# Engineering a nanobody against Immunity protein 50

Target, Immunity protein 50: MTHLNLRNVIPRCFDRREFEQMDRPAIRHGDHVELACEAVDWVDRDIFPAVVRVVFTDAQGSAWSLVDKAPIFSTDLDSTSALPRPAAVRCVVEEFRAASDAASTPLVLVSTEPDKVAAEDGTSLFLVSLDLLRPSAAR

Starting nanobody, numbered sequentially along the chain: EVQLVESGGGLVQPGRSLTLSCAASGFTFDILFMGWYRQAPGKQRELVAAISDGGTKYADSVKGRFTISRDNAKNSIYLQMNSLRPEDTALYYCAAQPFSSDDLYWGQGTQVTVSS

Predicted structure:
Amino acid sequence: MTHLNLRNVIPRCFDRREFEQMDRPAIRHGDHVELACEAVDWVDRDIFPAVVRVVFTDAQGSAWSLVDKAPIFSTDLDSTSALPRPAAVRCVVEEFRAASDAASTPLVLVSTEPDKVAAEDGTSLFLVSLDLLRPSAAR
Amino acid sequence: EVQLVESGGGLVQPGRSLTLSCAASGFTFDILFMGWYRQAPGKQRELVAAISDGGTKYADSVKGRFTISRDNAKNSIYLQMNSLRPEDTALYYCAAQPFSSDDLYWGQGTQVTVSS
């Protein structure tokens, strides 16, 4: 899997060096990132914008479901779009955590608070693999 | 200060066209959707058309006649109103909902009058 690329969430400045650094942190507290997820169900197509459910799995193996208006998760998702399809949720980084063993991907604590997105139980703080993150513009 | 400024209203004959414009300024946060609402005398304010990244929605009474569009570079939306009818006479308001709030921001409105 040559493209289990941690580089997808780290801004690139020179590719030669990246071949040798899999877990170099470019991400720090306060950075705006996108958390990769999957849009899986339409929850309400009759309101505007339509409401969609997205899912992702955190670093501890727990599955999470976020339900909110579709533009929060994708710029091109409308109520007629076929699902499932890739999506993302905007987050802010709270903490970078080194992996507990050397073969593991570093973990990142992220908050979905900036866009007021939470899981159905109110959780908005998630520990996720660095592999699920990519840079985002500040919001 | 957040502002929505409508323009393009006026008096027109039935069957004619108008284009309304709404320019948004002073927003320090992303907008989830923008839209046009209208209020005729003695009636409640109603949604006419709305636009977001995910698409558009129209009131049934305007489908096929009105078209909403957006220019993200100008933070503006437009309403092309074709085949205008006397029933379209109303004060037209621009509205925006940010990602961070359930509340709508409103403009001051622009009057559209369709009359012989």
């Amino acid at each position: 899997m040559t493209h289990l690329n941690l580089r997808n969430v780290i801004p690139r400045c020179f590719d030669r060096r990246e071949f040798e650094q899999m877990d170099r942190p470019a991400i720090r507290h306060g950075d705006h990132v996108e958390l990769a997820c999957e849009a899986v169900d339409w929850v309400d197509r009759d309101i505007f914008p339509a409401v969609v459910r997205v899912v992702f799995t955190d670093a501890q193996g727990s599955a999470w479901s976020l339900v909110d208006k579709a533009p929060i998760f994708s710029t091109d998702l409308d109520s007629t779009s076929a699902l499932p399809r890739p999506a993302a949720v905007r987050c802010v980084v709270e903490e970078f955590r080194a992996a507990s063993d050397a073969a593991s991907t570093p973990l990142v604590l992220v908050s979905t608070e900036p866009d007021k997105v939470a899981a159905e139980d109110g959780t908005s703080l998630f520990l996720v693999s660095l592999d699920l993150l990519r840079p985002s513009a500040a919001r | 200060e957040v502002q929505l400024v409508e323009s393009g209203g006026g008096l027109v004959q039935p069957g004619r066209s108008l284009t309304l414009s709404c320019a948004a300024s002073g927003f320090t946060f992303d907008i989830l959707f923008m839209g046009w609402y209208r209020q005729a005398p003695g009636k409640q304010r109603e949604l006419v058309a709305a636009i977001s990244d995910g698409g558009t929605k129209y009131a049934d009474s305007v489908k096929g006649r009105f078209t909403i569009s957006r220019d993200n570079a100008k933070n503006s939306i437009y309403l092309q109103m074709n085949s205008l009818r006397p029933e379209d006479t109303a004060l037209y308001y621009c509205a925006a909902q940010p990602f961070s709030s359930d509340d709508l921001y409103w403009g001051q409105g622009t009057q559209v009058t369709v009359s012989s």

All structures and changes in binding described here come from computational prediction, not from measurement.

## CDR1 and CDR3 at the target surface

Step 1 makes the binder mutation F33->W in CDR1, which is predicted to strengthen binding. Both side chains rest against target F48 and P49, a nonpolar patch in a loop, and the larger indole probably covers it more fully. Although binder D30 loses its contact and salt bridge with target R139, W33 enters the running best.

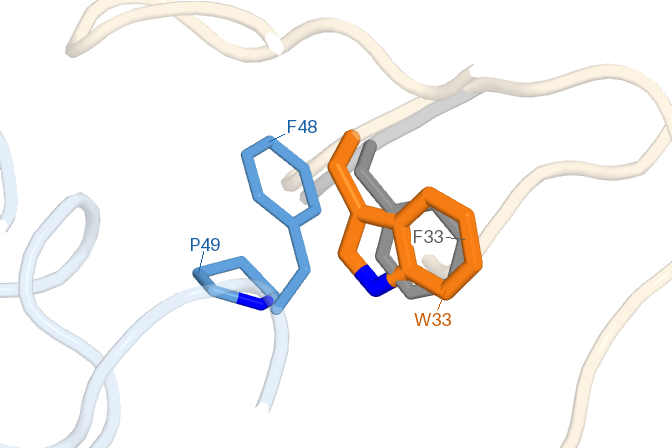
F33->W beside target F48 and P49, with the old side chain in gray, the new one in orange and target residues in blue. These views use one predicted model apiece and draw its polar contacts as dashes; some don't hold up in repeat predictions, and the text doesn't count them.

Step 2, F99->Y in CDR3, ranks worse and is discarded. The ring stays against target I72, R90 and D115 but exchanges R139 for P71. The added hydroxyl may be awkward to accommodate in this pose, though the contacts give no clear cause.

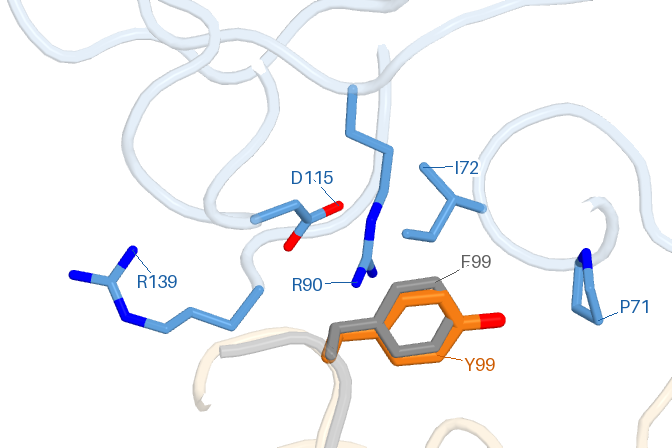
F99->Y among target P71, I72, R90, D115 and R139.

In step 3, L32->M in CDR1 is predicted to be beneficial and is kept. Both residues touch target K69, on a strand, and P71 and I72, in a helix, while binder F99 loses contact with target R90. The unchanged partners at position 32 do not explain the gain, but unbranched, flexible methionine may fit them more closely.

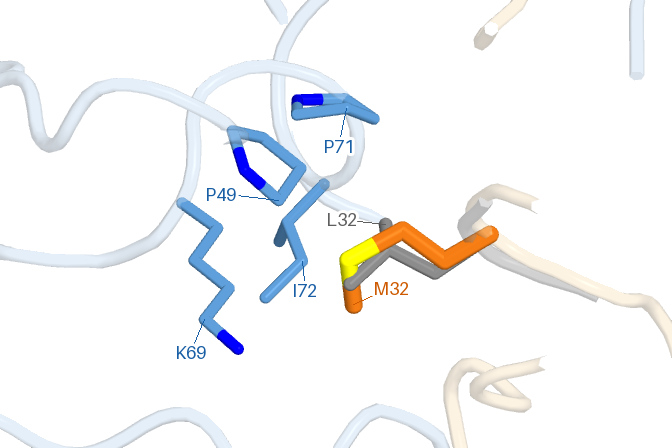
L32->M with target P49, K69, P71 and I72.

Step 4 combines D30->Y and M32->I in CDR1 with F99->K, and predicted binding is reduced. Position 30 trades its salt bridge to target R90 for contacts with P71, I72 and R139, including a hydrogen bond to the P71 backbone. Binder I32 keeps target K69 but leaves the helix for P49. Binder K99 loses target P71, forms a salt bridge with D68 and hydrogen-bonds to the K116 backbone.

The pose also shifts, and binder K57 loses its hydrogen bond to the backbone of target D46. The new polar interactions apparently fail to repay the disruption. No single mutation can be blamed, and none is kept.

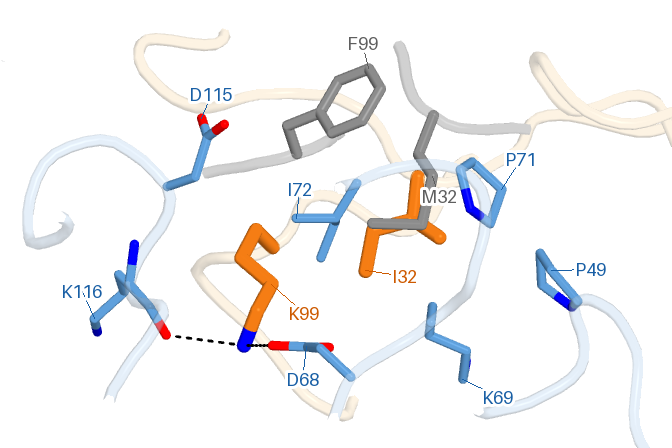
F99->K and M32->I amid target P49, D68, K69, P71, I72, D115 and K116.

Step 5 introduces M32->L, G54->A in CDR2 and Q97->E in CDR3, and ranks far worse. Binder L32 keeps methionine's partners, A54 reaches target P71, and binder F99 regains target R90. At position 97, a hydrogen bond to target K69 becomes a salt bridge. Undoing step 3 plausibly contributes, but these contacts do not explain so large a drop. The set is rejected.

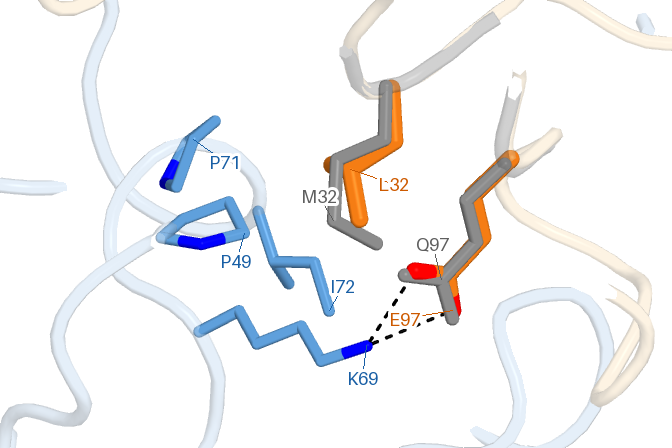
M32->L and Q97->E near target P49, K69, P71 and I72.

Step 6, W33->Y, is predicted to destabilize the complex, so W33 stays. Tyrosine still meets target F48 and P49, but like phenylalanine it offers only one ring. The breadth of the indole seems to matter beyond aromatic character alone.

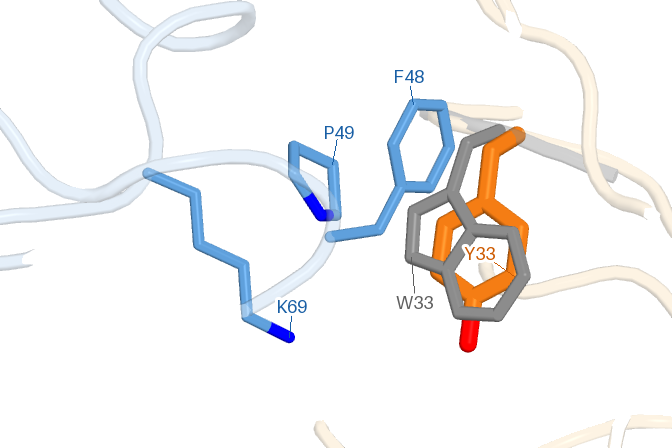
W33->Y with target F48, P49 and K69.

Step 7, F99->S, is predicted to be strongly deleterious. Phenylalanine lies against target P71, I72 and D115, whereas the serine variant cannot be placed reliably on the target. A small polar side chain probably removes packing that anchors CDR3. F99 is retained.

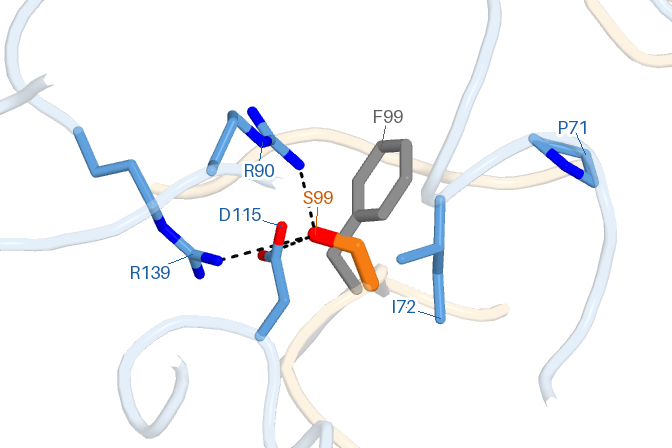
F99->S alongside target P71, I72, R90, D115 and R139.

With S100->G in CDR3, step 8 improves predicted binding. Serine only grazes target P114 and K116, and glycine is similarly peripheral, also brushing D115. Binder D30 loses its salt bridge to target R90, so the contacts offer no evident source for the gain. Glycine may let the loop adopt a more comfortable backbone conformation, and it joins the running best.

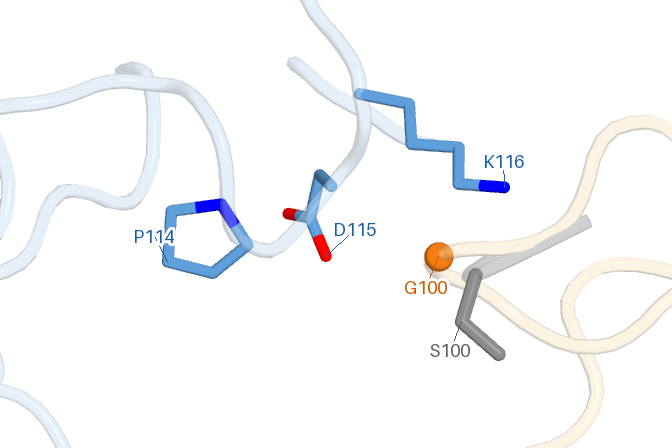
S100->G next to target P114, D115 and K116.

## Around the target's helix and R139

Step 9 makes D30->Y alone, which ranks far worse and is dropped. Aspartate has only marginal contact with target R139, yet the tyrosine variant yields no dependable pose. Added bulk or lost negative charge near the target's arginines could be responsible, but without a pose the cause is uncertain.

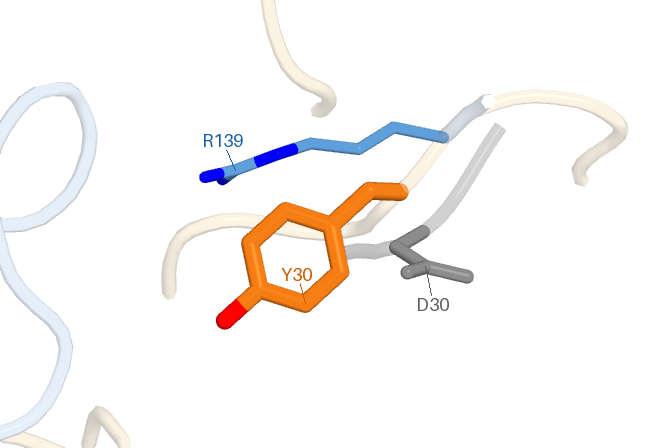
D30->Y near target R139, with the variant laid onto the earlier design's pose.

Step 10 joins D30->L, K57->Y in CDR2 and F99->Y, and is predicted to weaken binding. Binder L30 leans on target R139, while Y99 gains a hydrogen bond to the target's P71 backbone but loses I72. Position 57 keeps target F48 and gives up its bond to the D46 backbone. Binder S52 also parts from target F48, and binder Q97 loses its bond to target K69. These losses may outweigh the gains, and the running best stands.

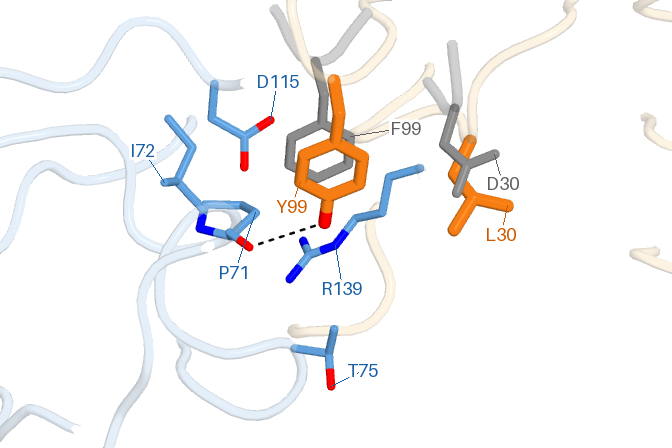
F99->Y and D30->L with target P71, I72, T75, D115 and R139.

Step 11, F99->Y on its own, is predicted to be neutral and is not adopted. The ring keeps target P71 and I72, exchanges R139 for D115, and the residue gains a hydrogen bond to the P71 backbone. That bond, absent in step 2, may offset the cost of taking the hydroxyl out of water. The same mutation can thus fare differently as its surroundings change.

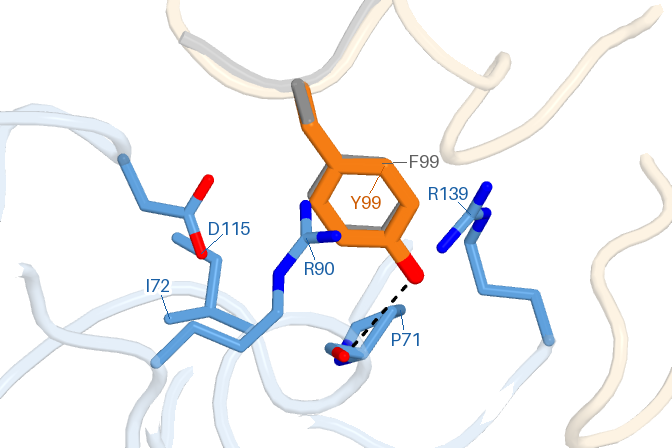
F99->Y beside target P71, I72, R90, D115 and R139.

In step 12, F99->M reduces predicted binding and is set aside. Methionine holds target P71 and I72 but loses R139. Binder D30 recovers its salt bridge to target R90 and binder M32 reaches target P49, without making up the difference. A flat, rigid ring seems to suit this site better than a flexible hydrophobic chain.

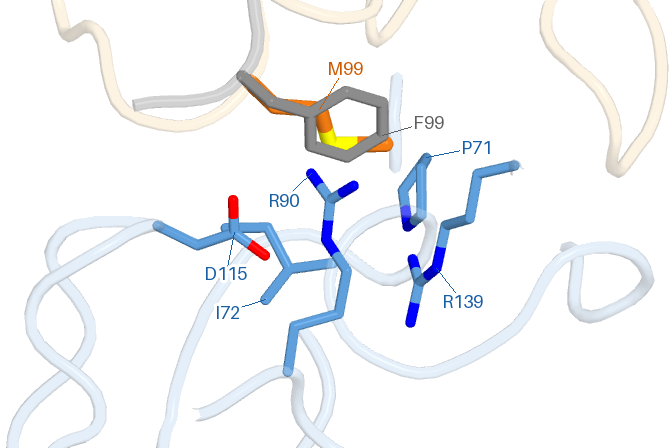
F99->M among target P71, I72, R90, D115 and R139.

## CDR2 and the target's F48 loop

Step 13 brings together S52->G and G55->V in CDR2 with S101->G in CDR3, and is predicted to destabilize the complex greatly. Position 52 loses its hold on target F48, binder V55 meets target D78, and position 101 remains at the fringe. Binder D30 gains salt bridges to target R90 and R139, and the backbone of binder G100 bonds to target K116.

However, binder K57 and Q97 lose their hydrogen bonds to target D46 and K69, respectively. Loosening around the F48 loop is a plausible cause, although the three effects cannot be separated. All three mutations are discarded.

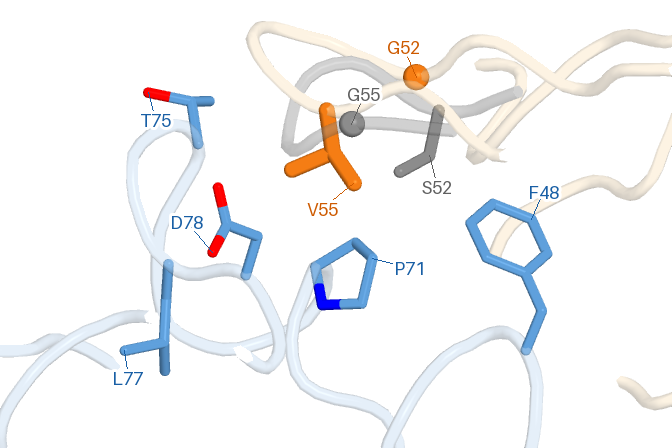
G55->V and S52->G with target F48, P71, T75, L77 and D78.

Step 14, T56->Q in CDR2, leaves predicted binding essentially unchanged. Either polar side chain merely skims target F48, which suggests that neither contributes much. The running best keeps T56.

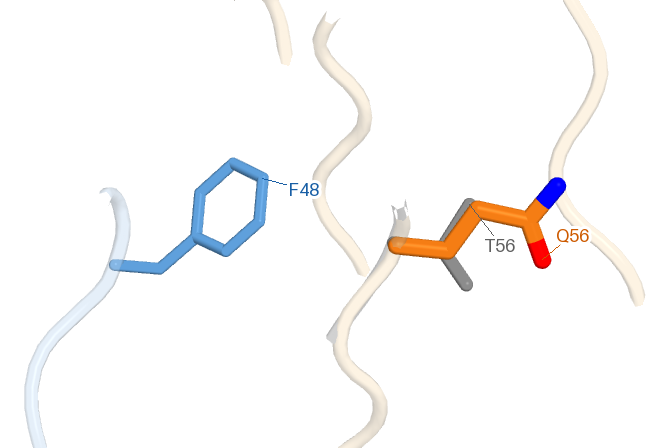
T56->Q near target F48.

Step 15, W33->V, ranks far worse and is rejected. Valine still touches target F48 and P49, but binder Q97 loses its hydrogen bond to target K69. The series at position 33 is consistent with a need for surface area: tryptophan leads, single rings trail, and small valine costs far more than tyrosine.

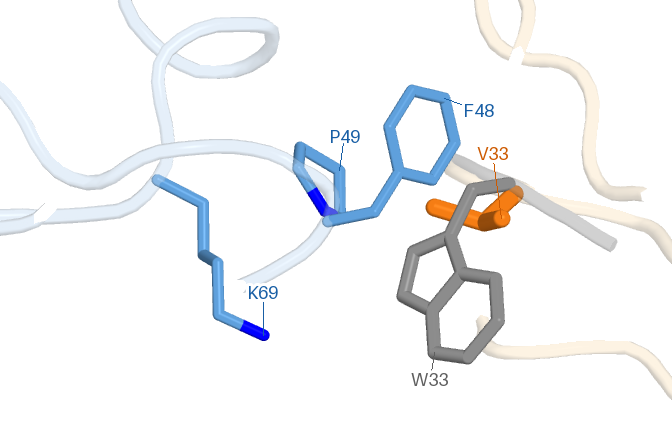
W33->V beside target F48, P49 and K69.

## The interface rim and CDR3

Step 16 combines F29->S in CDR1, G54->A and F99->Y, and is predicted to stabilize the complex. Position 29 largely withdraws from target R139. Binder Y99 keeps the ring's contacts with target P71, I72 and R139 and hydrogen-bonds to both R139 and the P71 backbone. The methyl group of binder A54 settles against target L77 and D78, which glycine scarcely reaches.

Removing the ring at position 29 may free the arginine to engage tyrosine, but the gain belongs to the combination. All three mutations enter the running best.

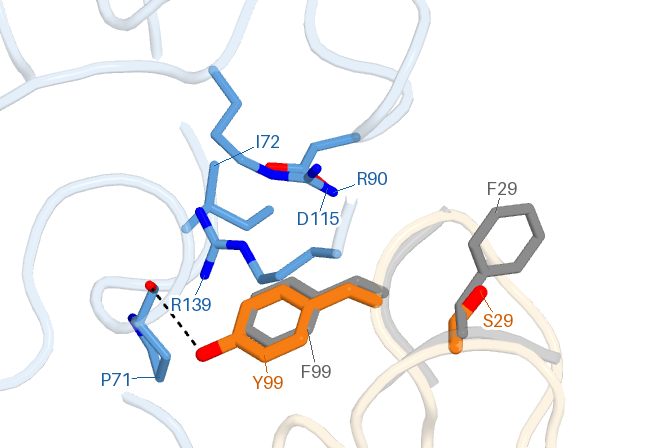
F99->Y and F29->S with target P71, I72, R90, D115 and R139.

Step 17, Q97->E, is predicted to be neutral, so Q97 remains. Glutamine now makes little contact with target K69, whereas glutamate lies against it and forms a salt bridge. The cost of desolvating the charges, or the loss of contact between binder Y99 and target I72, may cancel the benefit.

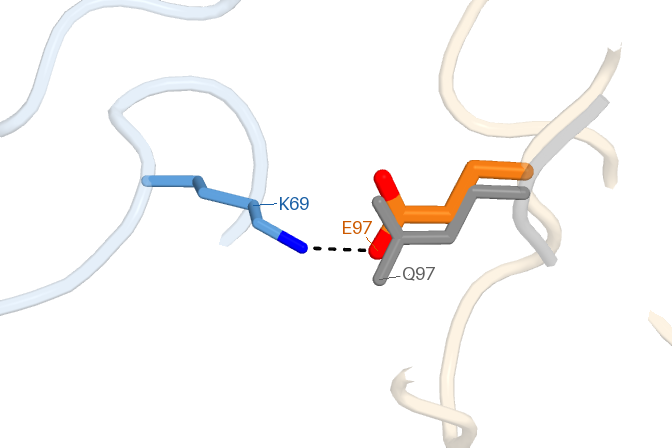
Q97->E next to target K69.

Step 18, Y99->G, is predicted to weaken binding sharply and is not kept. Glycine removes the ring that lies against target P71, I72 and R139, along with its hydrogen-bonding hydroxyl, and no reliable pose emerges. As with serine in step 7, the interface appears to lose an anchor.

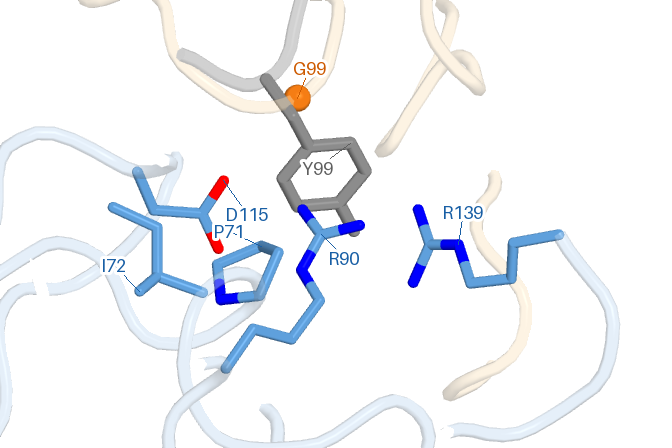
Y99->G amid target P71, I72, R90, D115 and R139.

## The interface as a whole

The overall best design comes from step 16 and ranks far better than the start. It carries F29->S, L32->M, F33->W, G54->A, F99->Y and S100->G, and its interface is predicted with confidence.

Final sequence: EVQLVESGGGLVQPGRSLTLSCAASGFTSDIMWMGWYRQAPGKQRELVAAISDAGTKYADSVKGRFTISRDNAKNSIYLQMNSLRPEDTALYYCAAQPYGSDDLYWGQGTQVTVSS

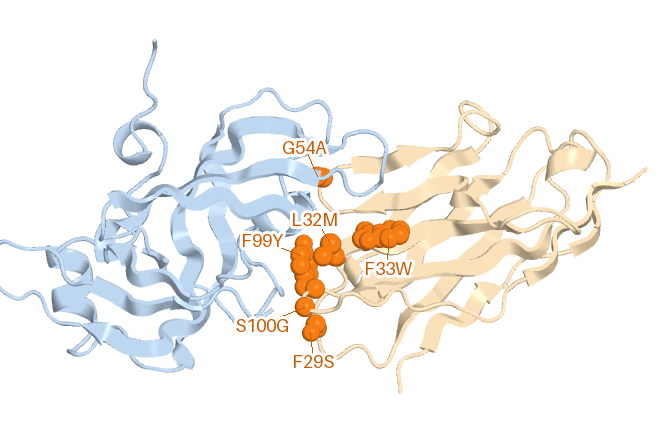
The final complex, with the target in pale blue, the binder in pale orange and side chains that differ from the start as orange spheres.

The predictions favor two aromatic anchors in the binder: tryptophan at position 33 over target F48 and P49, and a ring at 99 against target P71 and I72. Tyrosine at 99 is part of an improvement only alongside S29 and A54. Flexible methionine is preferred at 32, against target K69 and the helix, and glycine at 100. Binder S52 and K57 appear worth preserving at the target's F48 loop, although that evidence comes from combined mutations.

The predictions disfavor smaller side chains at 33, loss of the ring at 99 and tyrosine at 30. Added salt bridges bring no dependable predicted gain, and this target appears to reward well-fitted nonpolar surface more than extra charge pairs.